Q: What surface of the target does the binder cover?

A: The target is a helix-turn-helix transcriptional regulator from Enterococcus cecorum, possibly just one domain of it. The binder, an antibody Fv, covers a stretch of helices and loops where exposed hydrophobic side chains lie among arginines and lysines. All structures and binding effects here are computed, and none has been tested experimentally.

Q: These are the starting sequences.

Target: MNGYQKLKELRESKGLSIEEMAKLLGRTPKTYKRIEDGITLITGYNFLKRIKENFPDFDMNELYKS

Antibody: VH: QVQLKESGPGILQPSQTLSLTCSFSGFSLSYGFGGNSWIRQPSGKGLEWLAHIEYEDEKSYNPSLKSRLKISKDTSNNQVFLKITSVDTADTATYYCVQGFGKYWGQGTSVTVSS VL: DIVLTQSPGSLAVSLGQRATISCRASESLLFFDLNNFHWYQQKPGQPPKLLIYRASFRASGIPDRFSGSGSRTDFTLTINPVEADDVATYYCQQDLENTYTFGAGTKLEIK

Predicted starting complex, target first:
Amino acid sequence: MNGYQKLKELRESKGLSIEEMAKLLGRTPKTYKRIEDGITLITGYNFLKRIKENFPDFDMNELYKS
Amino acid sequence: QVQLKESGPGILQPSQTLSLTCSFSGFSLSYGFGGNSWIRQPSGKGLEWLAHIEYEDEKSYNPSLKSRLKISKDTSNNQVFLKITSVDTADTATYYCVQGFGKYWGQGTSVTVSS
Amino acid sequence: DIVLTQSPGSLAVSLGQRATISCRASESLLFFDLNNFHWYQQKPGQPPKLLIYRASFRASGIPDRFSGSGSRTDFTLTINPVEADDVATYYCQQDLENTYTFGAGTKLEIK
Repeated sequence: MNGYQKLKELRESKGLSIEEMAKLLGRTPKTYKRIEDGITLITGYNFLKRIKENFPDFDMNELYKS
Repeated sequence: QVQLKESGPGILQPSQTLSLTCSFSGFSLSYGFGGNSWIRQPSGKGLEWLAHIEYEDEKSYNPSLKSRLKISKDTSNNQVFLKITSVDTADTATYYCVQGFGKYWGQGTSVTVSS
Repeated sequence: DIVLTQSPGSLAVSLGQRATISCRASESLLFFDLNNFHWYQQKPGQPPKLLIYRASFRASGIPDRFSGSGSRTDFTLTINPVEADDVATYYCQQDLENTYTFGAGTKLEIK
């Protein structure tokens, strides 16, 4: 299981579109889609901060499990 | 496969500006690649972080060196740059380009500031 | 500024034994469930290599005799058993709040 799948599952569980999630996380829809699809690495302090701030119950360690 | 390669002048004189280039292959910066850092290591000594640039052009600098550092990127040429002004012999080191929480490191480029 | 204090500065260990390296941060590195803390190995003449990220997750290709533990301010790298290939300098590193700091390093030698 990779963290990209967990991020997608989080978005879908909240009923959010790619565009809505991208806005919450401070990315363009294209860039967010590439992150969710595993093309672009899940990195950057501010991106991670926005995930936790918008989804406080999400266990952030799920993003780094193999 | 992501590969990073540093290039620089090799040898400088004190007071000059050190310009470093990190060139990427196997990935494009235009795809929103994450952050990139510059780290240096004097011979036989530890690692010192210099600067970091994020995907959205947010920049951070080592506070003790901040007034001398400028990080930038050119996404069309797939490059990240670091400038260090007013160099001195203390800036002699191997300079590394680093990506992805330190997952990818270049081989380093040696810089000597001769007195 | 966050300070990372590694101990010991050097360590001599017999083959097959356990090596334990500590790193202490001057403030908590835990941010939203994540420890902003990583371990690197550097062999002579080579760039550093990521061993452990987020305190406890092993990087790809790293054997399971390397493990990381700890949280917040106190972190430990364990190598068990130590093999000849492990002769290197080990660095801890933090990346909290877009700042980056390295520990001074711990040199591991075979006794």

How are residues labelled?

A: H: marks the heavy chain, L: the light chain, and target residues have no prefix. Numbering runs sequentially along each chain. Each mutant is built on and compared with the baseline, the best design so far.

Q: What does H:F27L do?

A: H:Phe27, in CDR-H1, has no steady contact with the target. The mutant scores level with the baseline. Leucine makes no lasting contact either, which probably explains the indifference.

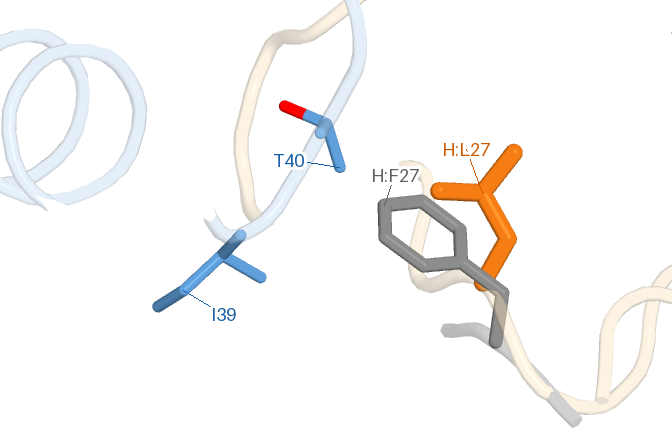
H:F27L is shown near Ile39 and Thr40, with the old side chain gray, the new one orange and target residues blue. Only one of the repeated predictions is pictured each time, with dashes for its possible hydrogen bonds; some don't hold up in repeat predictions, and the text doesn't count them.

Q: What about L:Y53W/L:R54K/L:F57W?

A: Framework L:Tyr53 and the CDR-L2 residues L:Arg54 and L:Phe57 all lie against Tyr64. The arginine also hydrogen-bonds to it, and the phenylalanine reaches Lys65. The predicted loss is large, and no reliable binding arrangement emerges. Two bulkier rings and an altered hydrogen-bond donor may disrupt this cluster, but their effects cannot be separated.

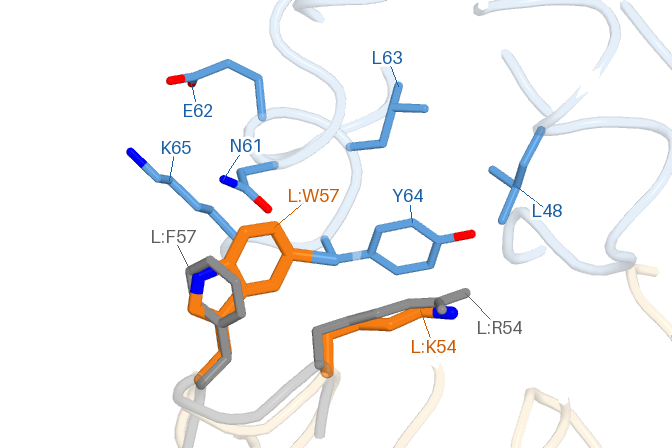
L:F57W and L:R54K are shown with Asn61, Tyr64 and Lys65.

Q: And H:G100R/L:F32I/L:F57R?

A: H:Gly100 grazes Thr43, L:Phe32 rests on Lys49 and Lys52, and L:Phe57 covers Tyr64 and Lys65. The score is essentially unchanged. The antibody shifts, with H:Arg100 meeting Leu41, L:Ile32 touching Leu48, Lys52 and Met60, and L:Arg57 hydrogen-bonding to the Tyr64 backbone. H:Glu56 loses its salt bridge to Arg27, so gains and losses may cancel.

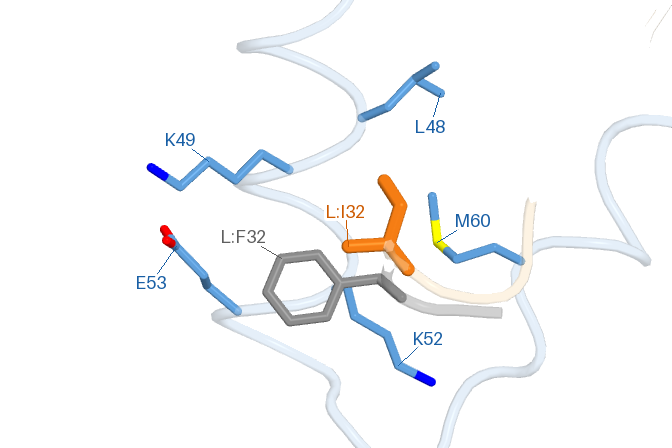
L:F32I is shown with Leu48, Lys49, Lys52 and Met60.

Q: How does H:E56W fare?

A: H:Glu56, in CDR-H2, forms salt bridges with Arg27 and Arg50. This mutant scores far below the baseline, and its placement on the target is uncertain. A bulky, neutral ring presumably cannot replace a negative charge between two arginines.

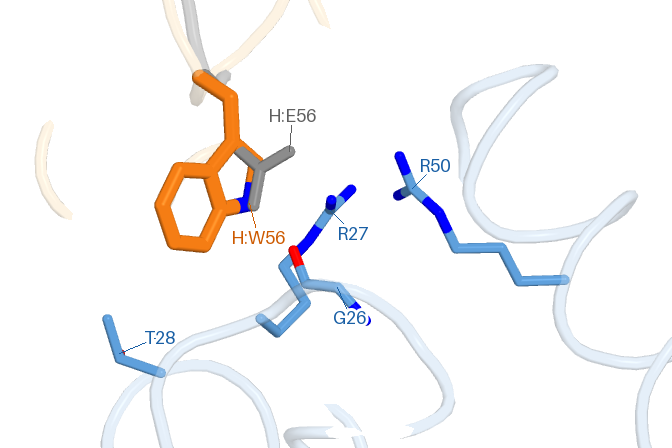
H:E56W is overlaid on the earlier design's pose, beside Arg27 and Arg50.

Q: What happens with L:N98D?

A: L:Asn98, in CDR-L3, sits against Tyr45. The substitution brings a predicted loss and leaves no dependable pose. Aspartate is almost the same size, so the cost may lie in putting a charge against an aromatic ring.

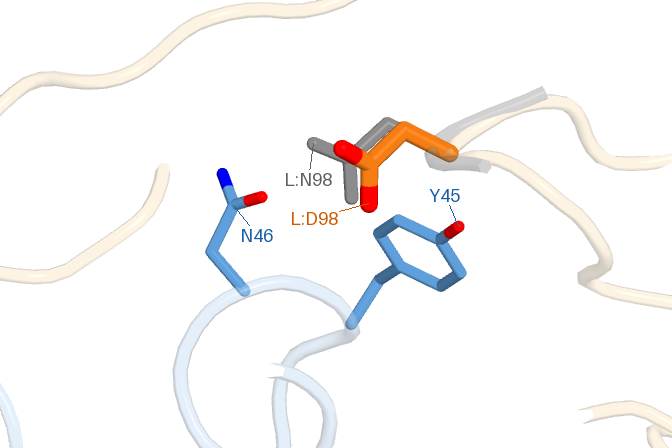
L:N98D is shown with Tyr45 and Asn46.

Q: What about the charge reversal H:K103E?

A: H:Lys103, in CDR-H3, makes no consistent target contact. The predicted gain is large, and this mutant becomes the baseline. Glutamate lies against Thr40 and Leu41 and hydrogen-bonds to the Leu41 backbone. H:Phe27 now reaches Thr40, and H:Phe33 reaches Tyr4 and Ile35. A carboxylate can accept a bond from a backbone NH, as lysine cannot, which plausibly helps seat the heavy chain.

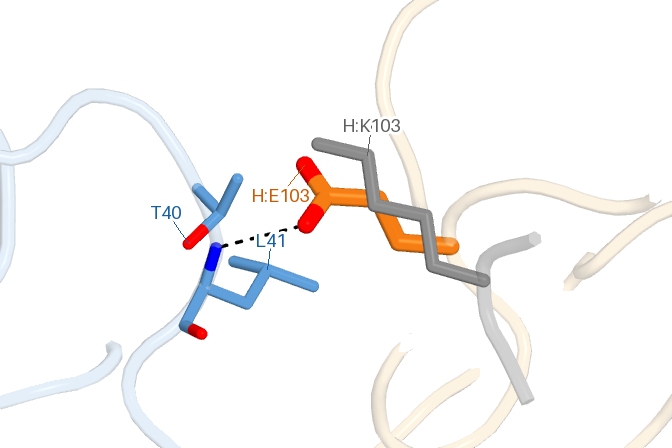
H:K103E is shown with Thr40 and Leu41.

Q: What does L:R54T do?

A: L:Arg54 both leans on Tyr64 and hydrogen-bonds to it. With threonine, the design falls far below the baseline and has no well-defined pose. The short side chain probably cannot reach far enough to do either job.

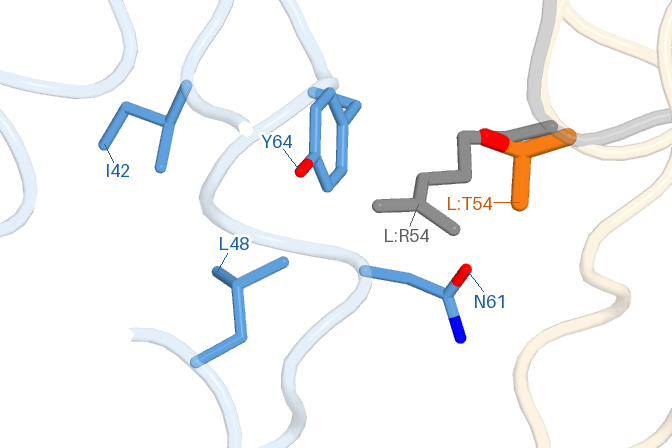
L:R54T is overlaid on the earlier design's pose, near Asn61 and Tyr64.

Q: H:F101Y adds a hydroxyl. What follows?

A: H:Phe101, in CDR-H3, contacts Leu41, Thr43 and Tyr64. A large predicted loss follows. Tyrosine keeps those contacts and adds hydrogen bonds to Tyr64 and the Ile42 backbone. However, the bond from L:Arg54 to Tyr64 disappears, as do CDR-H1 contacts with Thr40 and Tyr4. The hydroxyl seems to disturb more than it contributes.

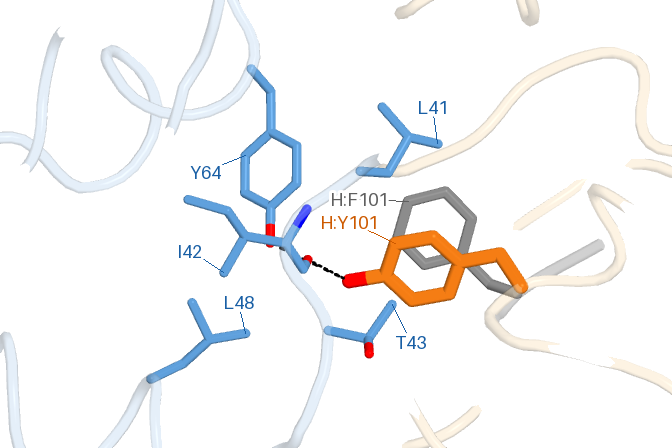
H:F101Y is shown with Leu41, Ile42, Thr43 and Tyr64.

Q: What about H:F27W/H:F33I/L:F31P?

A: H:Phe27 touches Thr40, H:Phe33 touches Tyr4 and Ile35, and L:Phe31 lies on Tyr45 and Lys49. The mutant scores above the baseline, and all three substitutions carry forward. H:Ile33 adds Phe47 to its partners, while H:Trp27 has no steady contact and L:Pro31 only brushes Tyr45. H:Ser30 and H:Tyr31 gain hydrogen bonds to Arg34, and H:Tyr31 another to Ile35, though L:Asp33 loses Met60. CDR-H1 may fit more closely, but no single substitution can take the credit.

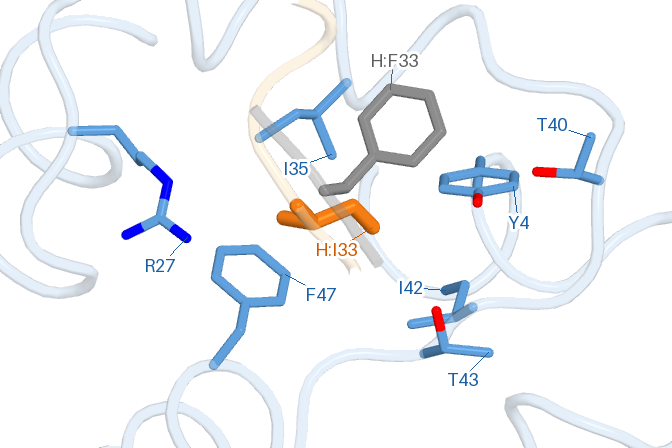
H:F33I is shown with Tyr4, Ile35 and Phe47.

Q: And L:F32Y?

A: L:Phe32, in CDR-L1, now lies across Tyr45, Lys49 and Lys52. There is no clear predicted change. Tyrosine keeps the same partners, and L:Asp33 regains Met60. The shared ring probably does the work, with little role for the hydroxyl.

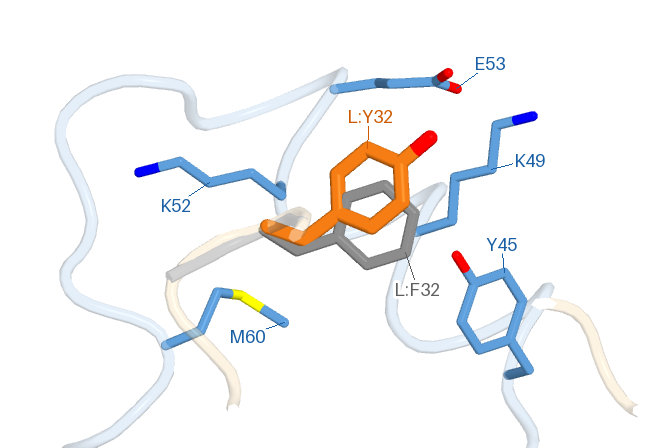
L:F32Y is shown with Tyr45, Lys49 and Lys52.

Q: How does H:G32Y/L:F32L/L:D95Y compare?

A: H:Gly32 hydrogen-bonds through its backbone to Arg27, L:Phe32 covers Tyr45 and the two lysines, and L:Asp95 skims Tyr45. Together the substitutions score far below the baseline. L:Leu32 adds Leu48 and L:Tyr95 settles on Tyr45, but H:Tyr32 has no stable contact, and H:Tyr31 loses its hydrogen bonds to Arg34 and Ile35. Replacing glycine may distort CDR-H1, although that substitution is not isolated.

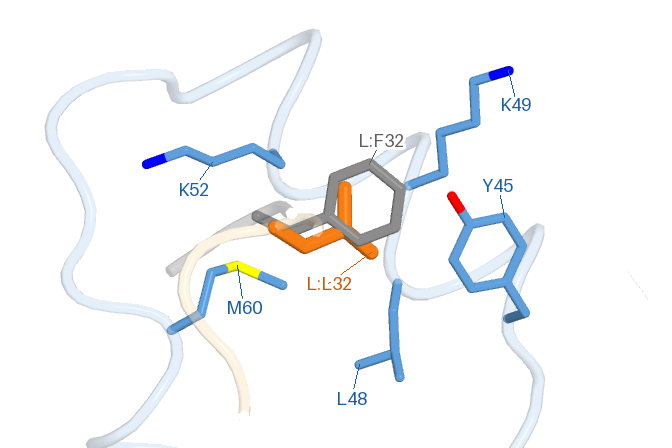
L:F32L is shown with Tyr45, Leu48, Lys49 and Lys52.

Q: What does L:N36F do?

A: L:Asn36, in CDR-L1, makes only glancing contact with Tyr45. The result is a predicted gain, so the baseline takes on this substitution. Phenylalanine presses against Tyr45 and Leu48, while L:Leu96 loses its hold on Tyr45. A larger nonpolar side chain likely covers this hydrophobic patch better than a small amide.

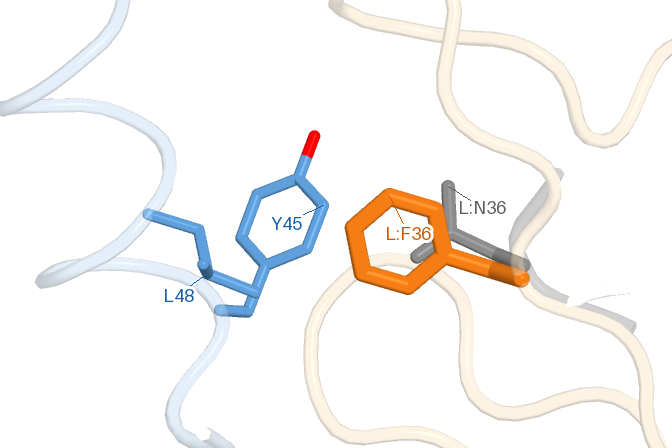
L:N36F is shown with Tyr45 and Leu48.

Q: What about L:F32L/L:L34F/L:R54S?

A: L:Phe32 contacts Tyr45, Leu48, Lys49 and Lys52, L:Leu34 spans Met60, Asn61 and Tyr64, and L:Arg54 holds Tyr64. The combination gives a large predicted loss. L:Leu32 keeps its partners, but L:Phe34 retains only Tyr64 and L:Ser54 merely grazes Asn61. H:Glu103 also loses its bond to Leu41. Given the L:R54T result, removing the arginine is a likely contributor.

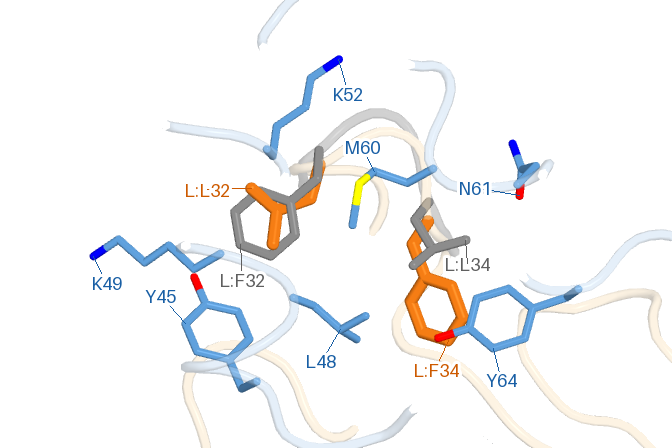
L:F32L and L:L34F are shown with Tyr45, Lys52, Met60 and Tyr64.

Q: And H:G34S?

A: H:Gly34, in CDR-H1, lightly touches Thr43 and Gly44. The mutant scores about even with the baseline and is not kept. Serine rests against Thr43, so a small side chain apparently fits without adding much.

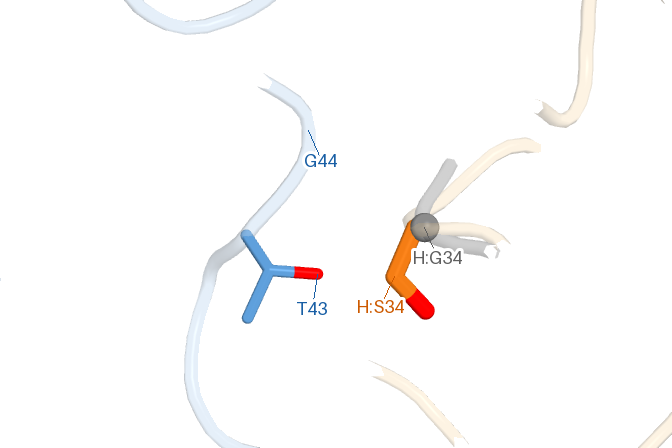
H:G34S is shown with Thr43 and Gly44.

Q: What happens with H:F101W?

A: In this baseline, H:Phe101 sits on Leu41 and Thr43. Tryptophan puts the design far below it. The new ring contacts Ile42, Thr43 and Gly44, and the antibody moves. CDR-H2 gains contacts, but CDR-H1 loses some with Arg34, Arg27 and Tyr4. Together with the tyrosine result, this suggests little room for anything larger than phenylalanine.

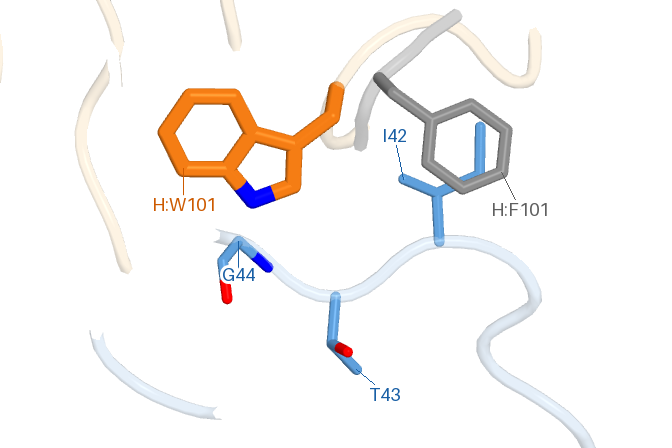
H:F101W is shown with Ile42, Thr43 and Gly44, with the old binder overlaid on the new pose.

Q: What about H:E54Q/L:Y53R/L:F57Y?

A: H:Glu54 brushes Gly44 and Tyr45, L:Tyr53 lies on Leu41 and Tyr64, and L:Phe57 covers Tyr64 and Lys65. This mutant scores below the baseline. Each new residue makes a hydrogen bond: H:Gln54 to Thr43, L:Arg53 to the Tyr64 backbone and L:Tyr57 to Asn61. Yet the pose moves, and CDR-H1 again loses contacts with Arg34, Arg27 and Tyr4. The new bonds may not repay that cost, and no one substitution can be blamed.

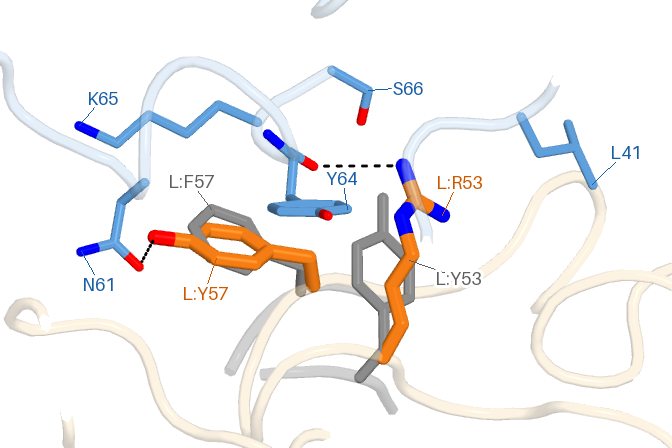
L:F57Y and L:Y53R are shown with Leu41, Asn61, Tyr64 and Lys65.

Q: What does L:F57N do?

A: L:Phe57 rests on Tyr64 and Lys65. The predicted effect is neutral. Asparagine keeps Tyr64 and gives up Lys65, suggesting that neither the ring nor that lysine contact is essential.

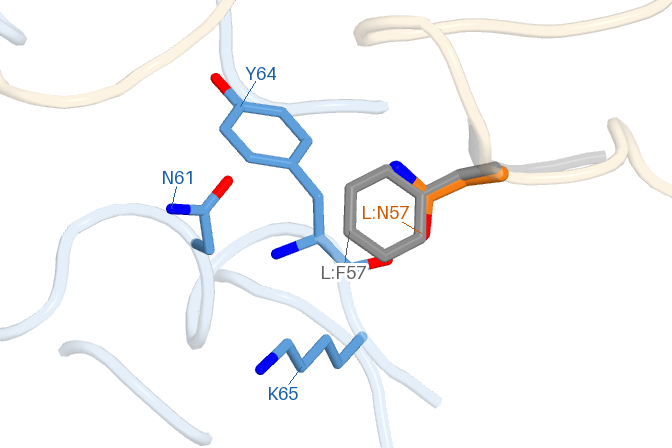
L:F57N is shown with Asn61, Tyr64 and Lys65.

Q: And L:L96M?

A: L:Leu96, in CDR-L3, now has only slight contact with Tyr45. The score stays about where it was. Methionine is just as marginal a partner, so the swap probably changes little at the interface.

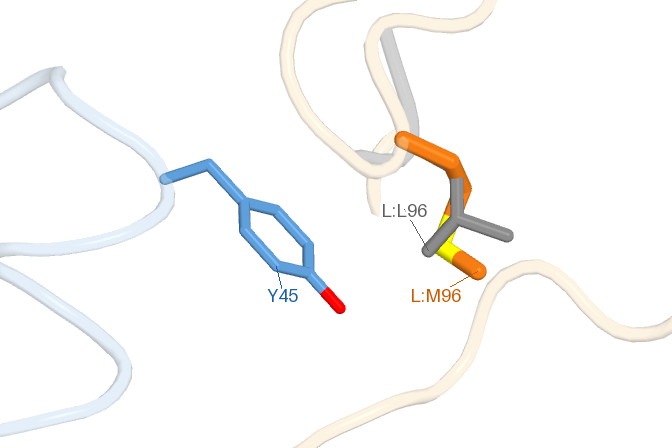
L:L96M is shown with Tyr45.

Q: Which design is best overall?

A: The baseline carrying H:F27W/H:F33I/H:K103E/L:F31P/L:N36F scores far above the start and has a confidently predicted interface.

Its sequence is: VH: QVQLKESGPGILQPSQTLSLTCSFSGWSLSYGIGGNSWIRQPSGKGLEWLAHIEYEDEKSYNPSLKSRLKISKDTSNNQVFLKITSVDTADTATYYCVQGFGEYWGQGTSVTVSS VL: DIVLTQSPGSLAVSLGQRATISCRASESLLPFDLNFFHWYQQKPGQPPKLLIYRASFRASGIPDRFSGSGSRTDFTLTINPVEADDVATYYCQQDLENTYTFGAGTKLEIK

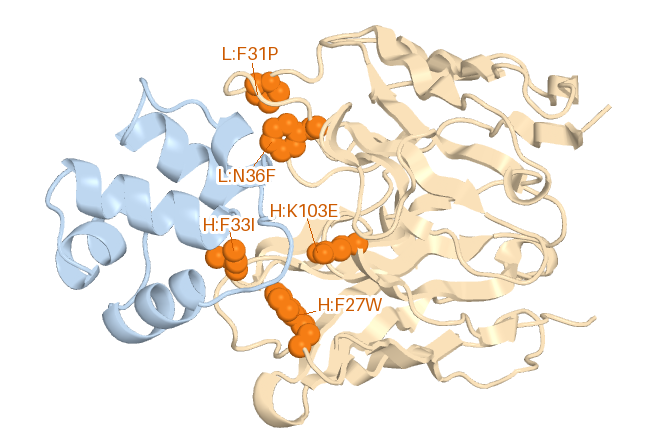
The final complex shows the target in pale blue and the binder in pale orange, with side chains that differ from the start as orange spheres.

Q: What does this target want from a binder?

A: The predictions favor acidic side chains in specific places: H:Glu56 between Arg27 and Arg50, and H:Glu103 at the Leu41 backbone. They favor phenylalanine at H:101 against Leu41 and Thr43, and at L:36 over Tyr45 and Leu48. Tyr64 appears to need the reach and hydrogen bonding of L:Arg54, with L:Tyr53 and L:Leu34 alongside. The best model also has CDR-H1 hydrogen-bonded to Arg27, Arg34 and Ile35, with hydrophobic H:Ile33 against Tyr4, Ile35 and Phe47.

Positions H:27, H:34, L:32, L:57 and L:96 tolerate some variation. The predictions argue against enlarging H:Phe101, shortening L:Arg54, replacing H:Glu56 with a bulky neutral ring, putting aspartate at L:98, or adding hydrogen bonds at the expense of the existing CDR-H1 contacts.